How does one small protein complement a surface that is positive in one place, negative in another and greasy in a third? That is the problem posed by this RNA-binding S4 domain-containing protein from Alphaproteobacteria, which presents a cluster of arginines, an aspartate-rich tail and a patch of hydrophobic side chains.

The target sequence, possibly one domain of the full protein: MDAWLWRTRFFKTRALATAVVSKGRVRINGERVKKASRLIRPGDILTFPQGNAIRVIRMLAPAERRGSAPEAQTHYEPVPDDPDD

The starting design, an 84-residue minibinder: HRARRREMESVRREVERRLGRPVDRAAFERSFSAHRRVFRARSGGQPVSPAERRRRREAIIEALVDDMIAYGDPFYRALRAQNQ

Predicted structure:
């Protein structure tokens, strides 16, 4: 999981991605995860902090390398906001 | 959406009760919205039973308690600065 978060450019370093997971700040389908090596699969919904926001994204595909931002974006999609605005 | 705002304020009161302190309102609202979206996405937006709605409320409260504890953590502040 931490490698994927780093490869998809959600975090600038692998160590930062590992720390976020180990502190229990990442959830898979609403379940908190602390094991940074936790396997994620297509369709899983990830929730994690990024900047001043909390990202809610659906994993679409595994990532084998840290690619460009456009390449990274092919591996996930945003979960739509609620109609509250 | 007065019903959503009422639910959010009800959840906030319970979160503050469990923490024993007030929460940052903006951080709370962002976290509440995020966790609510997870359950909506998993159900496909379909109505759920009253029992399932209560289970989701409890899960959301637990997640928000965790998030509000982490919000004040020096690690979380450093994470925000790094993402600028």
């Amino acid at each position: 999981m931490d490698a994927w978060l780093w490869r998809t450019r959600f975090f600038k370093t692998r160590a930062l991605a590992t720390a976020v997971v180990s502190k229990g700040r990442v959830r898979i389908n609403g379940e908190r995860v602390k094991k940074a090596s936790r396997l994620i699969r297509p369709g899983d919904i990830l929730t994690f902090p990024q900047g001043n926001a909390i990202r809610v994204i659906r994993m679409l595909a595994p990532a084998e390398r840290r690619g460009s931002a456009p390449e990274a974006q092919t591996h996930y999609e945003p979960v739509p906001d609620d109609p509250d605005d | 959406h007065r019903a959503r705002r009422r639910e959010m304020e009800s959840v906030r009161r319970e979160v503050e009760r469990r923490l024993g302190r007030p929460v940052d309102r903006a951080a709370f609202e962002r976290s509440f919205s995020a966790h609510r979206r997870v359950f909506r996405a998993r159900s496909g937006g379909q109505p759920v039973s009253p029992a399932e709605r209560r289970r989701r409320r409890e899960a959301i409260i637990e997640a928000l308690v965790d998030d509000m504890i982490a919000y004040g953590d020096p690690f979380y502040r450093a994470l925000r600065a790094q993402n600028q």

The binder's helix 2 runs across the target's strands and acidic tail, helix 3 faces the arginines, and helix 4 covers the hydrophobic patch. All structures and binding outcomes here come from prediction, not measurement. Each mutant is compared with its parent, the best design so far, and residues are the binder's unless identified as the target's.

## Ser31→Ala

Does removing a hydroxyl from helix 2 with Ser31→Ala matter? The substitution is predicted to be neutral, and the parent stays. Serine and alanine both just graze target Ile54, so the hydroxyl appears to have no job at the interface.

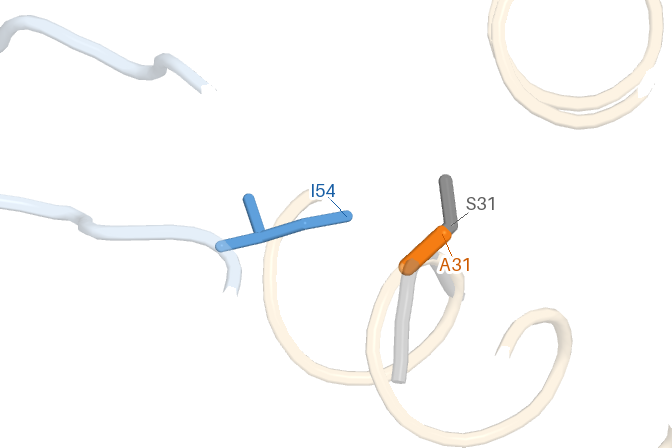
Ser31→Ala beside target Ile54, with the old side chain in gray, the new one in orange and target residues in blue. Here and below, any dashes link polar atoms that lie close in one sampled model; only those that persist from model to model count as bonds in the text.

## Asp67→Arg

What happens when Asp67→Arg reverses a charge on helix 3? The mutant ranks lower and is set aside. Asp67 forms a salt bridge with target Arg25, whereas the mutant cannot be placed reliably on the target. Repulsion between the arginines is a plausible cause.

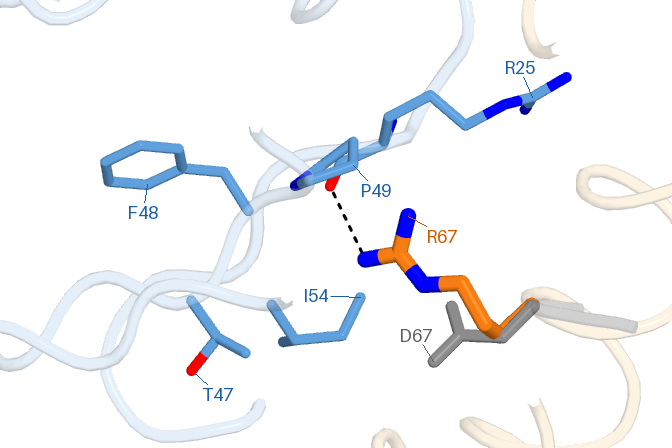
Asp67→Arg with target Arg25, Thr47, Phe48, Pro49 and Ile54.

## Tyr76→Met

How does helix 4 respond to Tyr76→Met? Predicted binding is stronger, and this mutant becomes the parent. Tyrosine only skims target Arg25 and Pro49, while methionine settles against both, probably because a flexible chain fits where a rigid ring cannot. The gain comes even though Val38, Leu79 and Arg80 lose their packing with target Asn29, Val20 and Asn52, respectively.

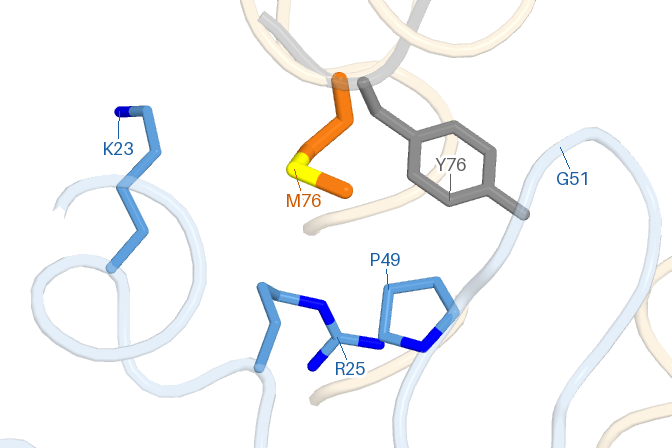
Tyr76→Met with target Lys23, Arg25, Pro49 and Gly51.

## Arg40→Lys

Does Arg40→Lys, exchanging one cation for another on helix 2, make a difference? It ranks about level with the parent and is not kept. Lysine preserves the salt bridge and packing with target Asp82 but lets go of target Pro83, while Arg36 gains a salt bridge to target Asp85. Either positive side chain seems to serve.

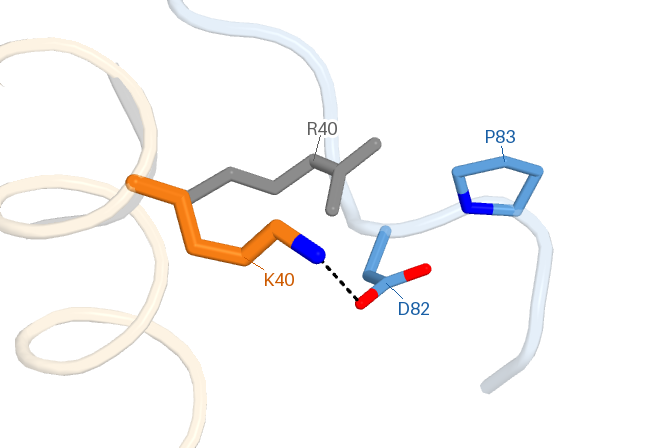
Arg40→Lys with target Asp82 and Pro83.

## Arg36→Tyr

What does an aromatic ring do one turn earlier, in Arg36→Tyr? It is predicted to be harmless, and the parent is unchanged. The salt bridge to target Asp82 disappears and tyrosine finds no lasting partner, though His35 now rests against target Arg27. The bridge may be dispensable because Arg40 pairs with the same aspartate.

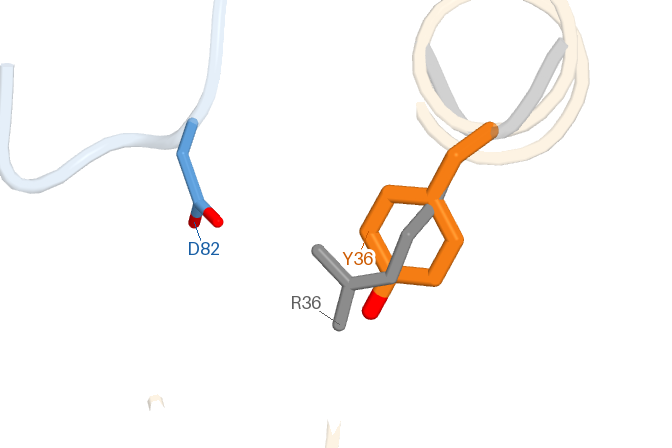
Arg36→Tyr with target Asp82.

## Asp66→Glu

Is helix 3 sensitive to the longer acid of Asp66→Glu? Predicted binding is about the same, so aspartate stays. In the parent, Asp66 pairs with target Arg27, and glutamate reaches target Arg32 as well. His35 and Asp67 also pick up contacts with target Arg27, a reminder that a busier interface need not rank higher.

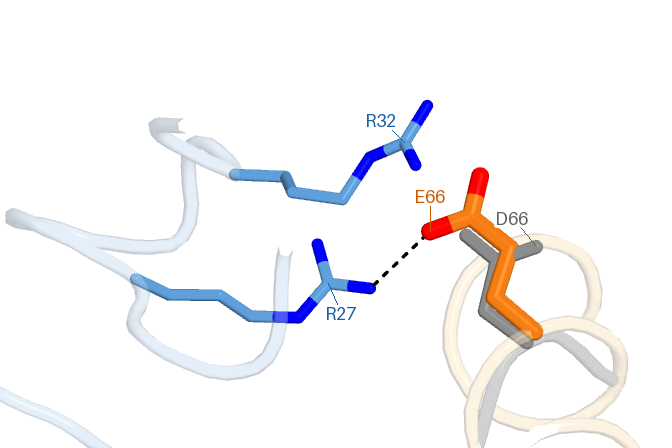
Asp66→Glu with target Arg27 and Arg32.

## Ala26→Arg and Arg40→Ala

What if Ala26→Arg and Arg40→Ala together move an arginine along helix 2? The pair is disfavored by the calculation and dropped. Position 26 has no persistent target contact either way, while Ala40 gives up the salt bridge to target Asp82 and the packing with target Asp82 and Pro83. New contacts from Val38, Leu79 and Gln82 do not compensate. Shortening residue 40 is the likelier cause, but neither substitution is tested alone.

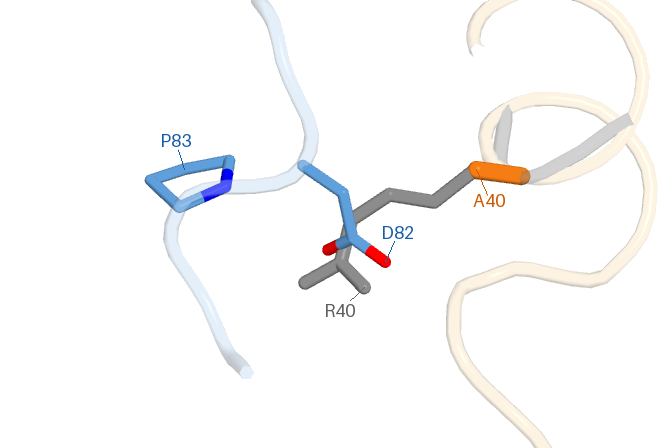
Arg40→Ala with target Asp82 and Pro83.

## Val38→Ser and Asp67→Leu

How do Val38→Ser on helix 2 and Asp67→Leu on helix 3 fare together? This mutant ranks far lower and is discarded. In the parent, Val38 lies against target Ile45 and Asp67 pairs with target Arg25; the mutant has no dependable binding geometry. A hydroxyl facing hydrocarbon and a leucine facing a charge could both be mismatches, and their effects cannot be separated.

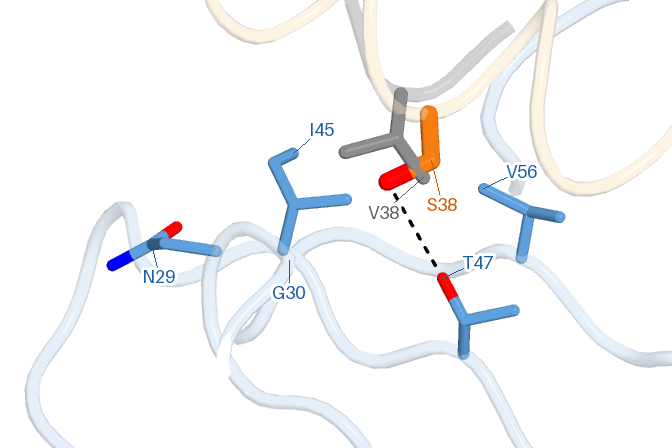
Val38→Ser with target Asn29, Gly30, Ile45, Thr47 and Val56.

## Gln84→Phe

What comes of Gln84→Phe at the binder's C-terminus? The predicted effect is neutral, and glutamine is retained. It brushes target Phe10, Lys12, Leu16, Gln50 and Gly51, whereas phenylalanine makes firmer contact with target Lys12 and Leu16. Perhaps a chain end is too mobile for that packing to add much.

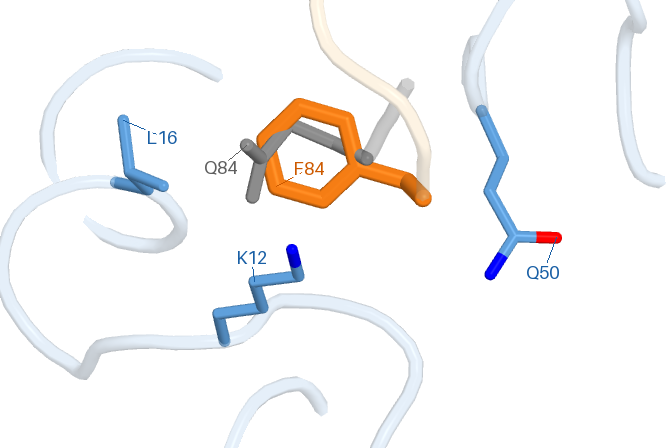
Gln84→Phe with target Lys12, Leu16 and Gln50.

## Arg30→Ser

How does shortening a helix 2 side chain with Arg30→Ser play out? Predicted binding is weaker, so arginine remains. Arg30 lies along target Asn52 and hydrogen-bonds to its backbone. Serine bonds to the backbone of target Ile54 instead, and Val38 regains contact with target Asn29. The replacement bond apparently cannot make up for arginine's reach and packing.

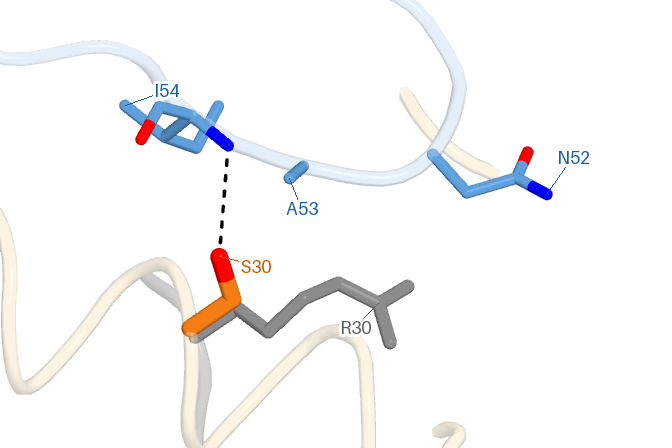
Arg30→Ser with target Asn52, Ala53 and Ile54.

## Phe39→Glu and Leu64→Ala

What follows when Phe39→Glu on helix 2 and Leu64→Ala on helix 3 remove two bulky hydrophobic groups? The combination is predicted to be beneficial, and both substitutions enter the parent. Neither original residue engages the target steadily, nor does Ala64, and Glu39 only grazes target Gly30. Elsewhere, Val38 gains packing with target Val56, and Ala63 with target Arg27. The helices may settle differently, but direct contacts do not explain the gain, and neither substitution can be credited alone.

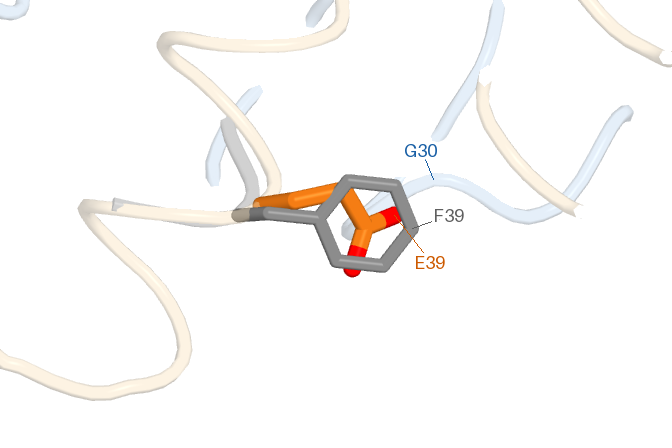
Phe39→Glu with target Gly30.

## Arg56→Gln

Does taking a positive charge off helix 3 with Arg56→Gln change anything? The ranking hardly moves, and the parent stands. Neither side chain holds a contact with the target, which fits that result. A new contact between Asn83 and target Gly51 brings no evident benefit.

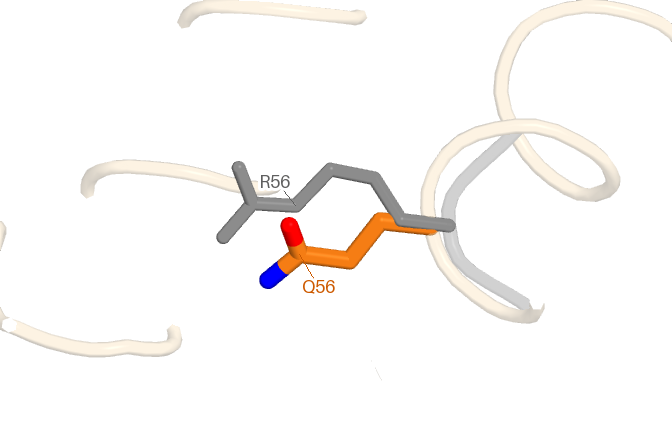
Arg56→Gln, with no target residue near enough to be drawn.

## Arg40→His

How does the smaller, mostly uncharged side chain of Arg40→His compare? It is predicted to be harmless, but is not adopted. Histidine still rests against target Asp82, without the salt bridge. Taken with the lysine and alanine mutants, this suggests that filling the space beside the tail matters more here than carrying a charge.

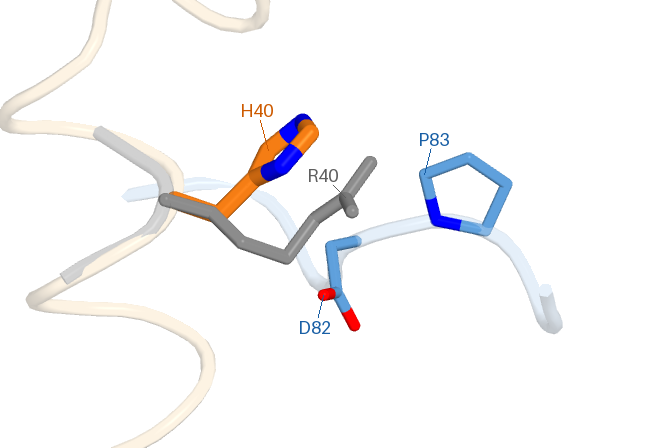
Arg40→His with target Asp82 and Pro83.

## Arg36→Asn

What about a short amide on helix 2, through Arg36→Asn? The calculation favors neither version, so the parent carries on. A hydrogen bond to target Asp82 replaces the salt bridge. As with tyrosine, position 36 seems able to do without its positive charge.

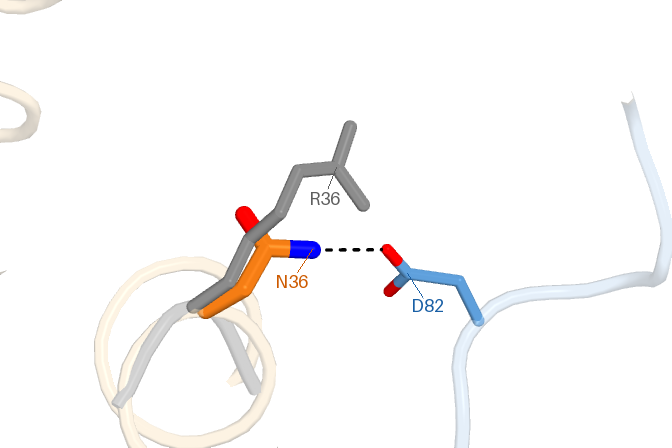
Arg36→Asn with target Asp82.

## Asp73→Thr

What does Asp73→Thr do in the loop between helices 3 and 4? The mutant ranks higher and takes over as parent. Asp73 forms a salt bridge with target Lys23, while threonine has no regular target partner. Meanwhile, Glu62 gains a salt bridge to target Arg27, Asp66 gains one to target Arg25, and Phe75 meets target Val20. Releasing the loop may let the neighboring helices seat better.

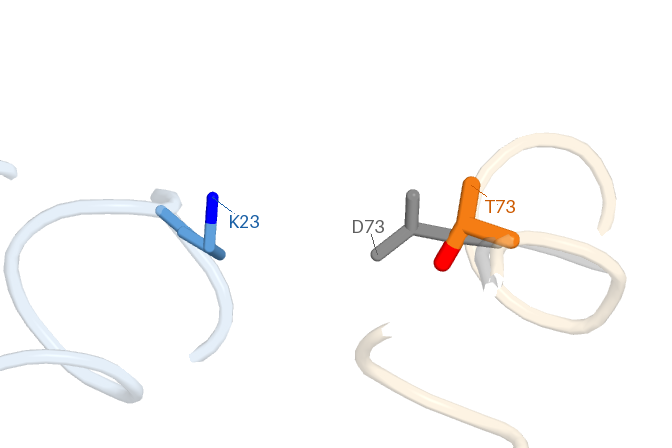
Asp73→Thr with target Lys23.

## Arg36→Glu

Does a negative charge on helix 2, from Arg36→Glu, alter the picture? It is predicted to be deleterious and is rejected. Glutamate loses the salt bridge to target Asp82 and finds no stable replacement, and Asp66 parts from target Arg25. Since tyrosine and asparagine are tolerated here, repulsion from the acidic tail is a better explanation than the missing arginine.

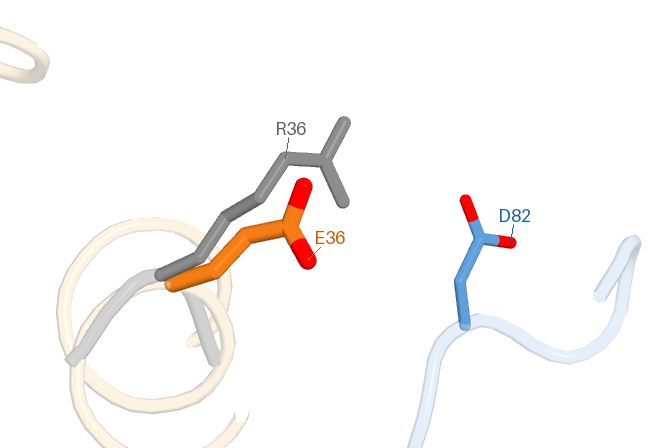
Arg36→Glu with target Asp82.

## Val38→Ala

What is the effect of trimming helix 2 with Val38→Ala? Predicted binding is essentially unchanged, and valine stays. In this parent it only lightly touches target Asn29, Gly30, Ile45, Thr47 and Val56, and alanine still brushes the last three. His35 and Ala41 gain packing with target Thr47 and Val79, respectively. The salt bridges from Glu62 to target Arg27 and Asp66 to target Arg25 vanish, so they seem replaceable.

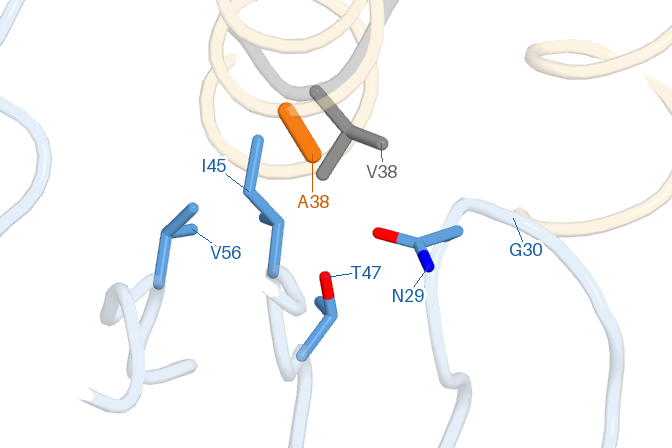
Val38→Ala with target Asn29, Gly30, Ile45, Thr47 and Val56.

## The resulting design

The best design carries Phe39→Glu, Leu64→Ala, Asp73→Thr and Tyr76→Met. It ranks far higher than the start, and its interface is predicted with confidence.

Its sequence: HRARRREMESVRREVERRLGRPVDRAAFERSFSAHRRVERARSGGQPVSPAERRRRREAIIEAAVDDMIAYGTPFMRALRAQNQ

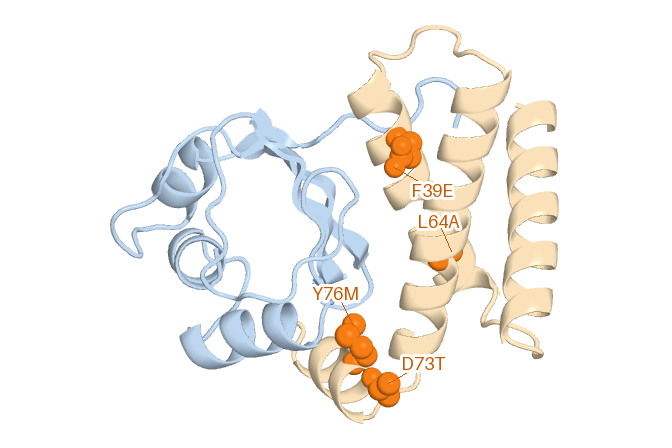
The whole final complex, with the target in pale blue, the binder in pale orange and side chains that differ from the start as orange spheres.

## What this target wants

The predictions favor acids on helix 3, where Glu62, Asp66 and Asp67 face the cluster of target Arg25, Arg27 and Arg32. Position 66 accepts either acid, while both mutants that replace Asp67 rank lower, one of them with a second substitution.

On helix 4, the modelled interface is largely hydrophobic. Phe75 and Leu79 cover the patch around target Leu16 and Val20, though neither is varied, and methionine is favored over tyrosine at position 76, against target Arg25 and Pro49. In the preceding loop, threonine at 73 outranks a salt-bridging aspartate.

On helix 2, the calculation prefers arginine to serine at 30, where it reaches the backbone of target Asn52. Arg37 and Arg42, also unvaried, hold target Asp81 and Asn29, respectively. Position 40 takes arginine, lysine or histidine, position 38 takes valine or alanine, and position 36 tolerates the neutral residues tried. Glu39 and Ala64 are favored as a pair, probably indirectly.

What the predictions chiefly discourage is placing like charges face to face: a base at 67 opposite the target's arginines, or an acid at 36 beside its acidic tail.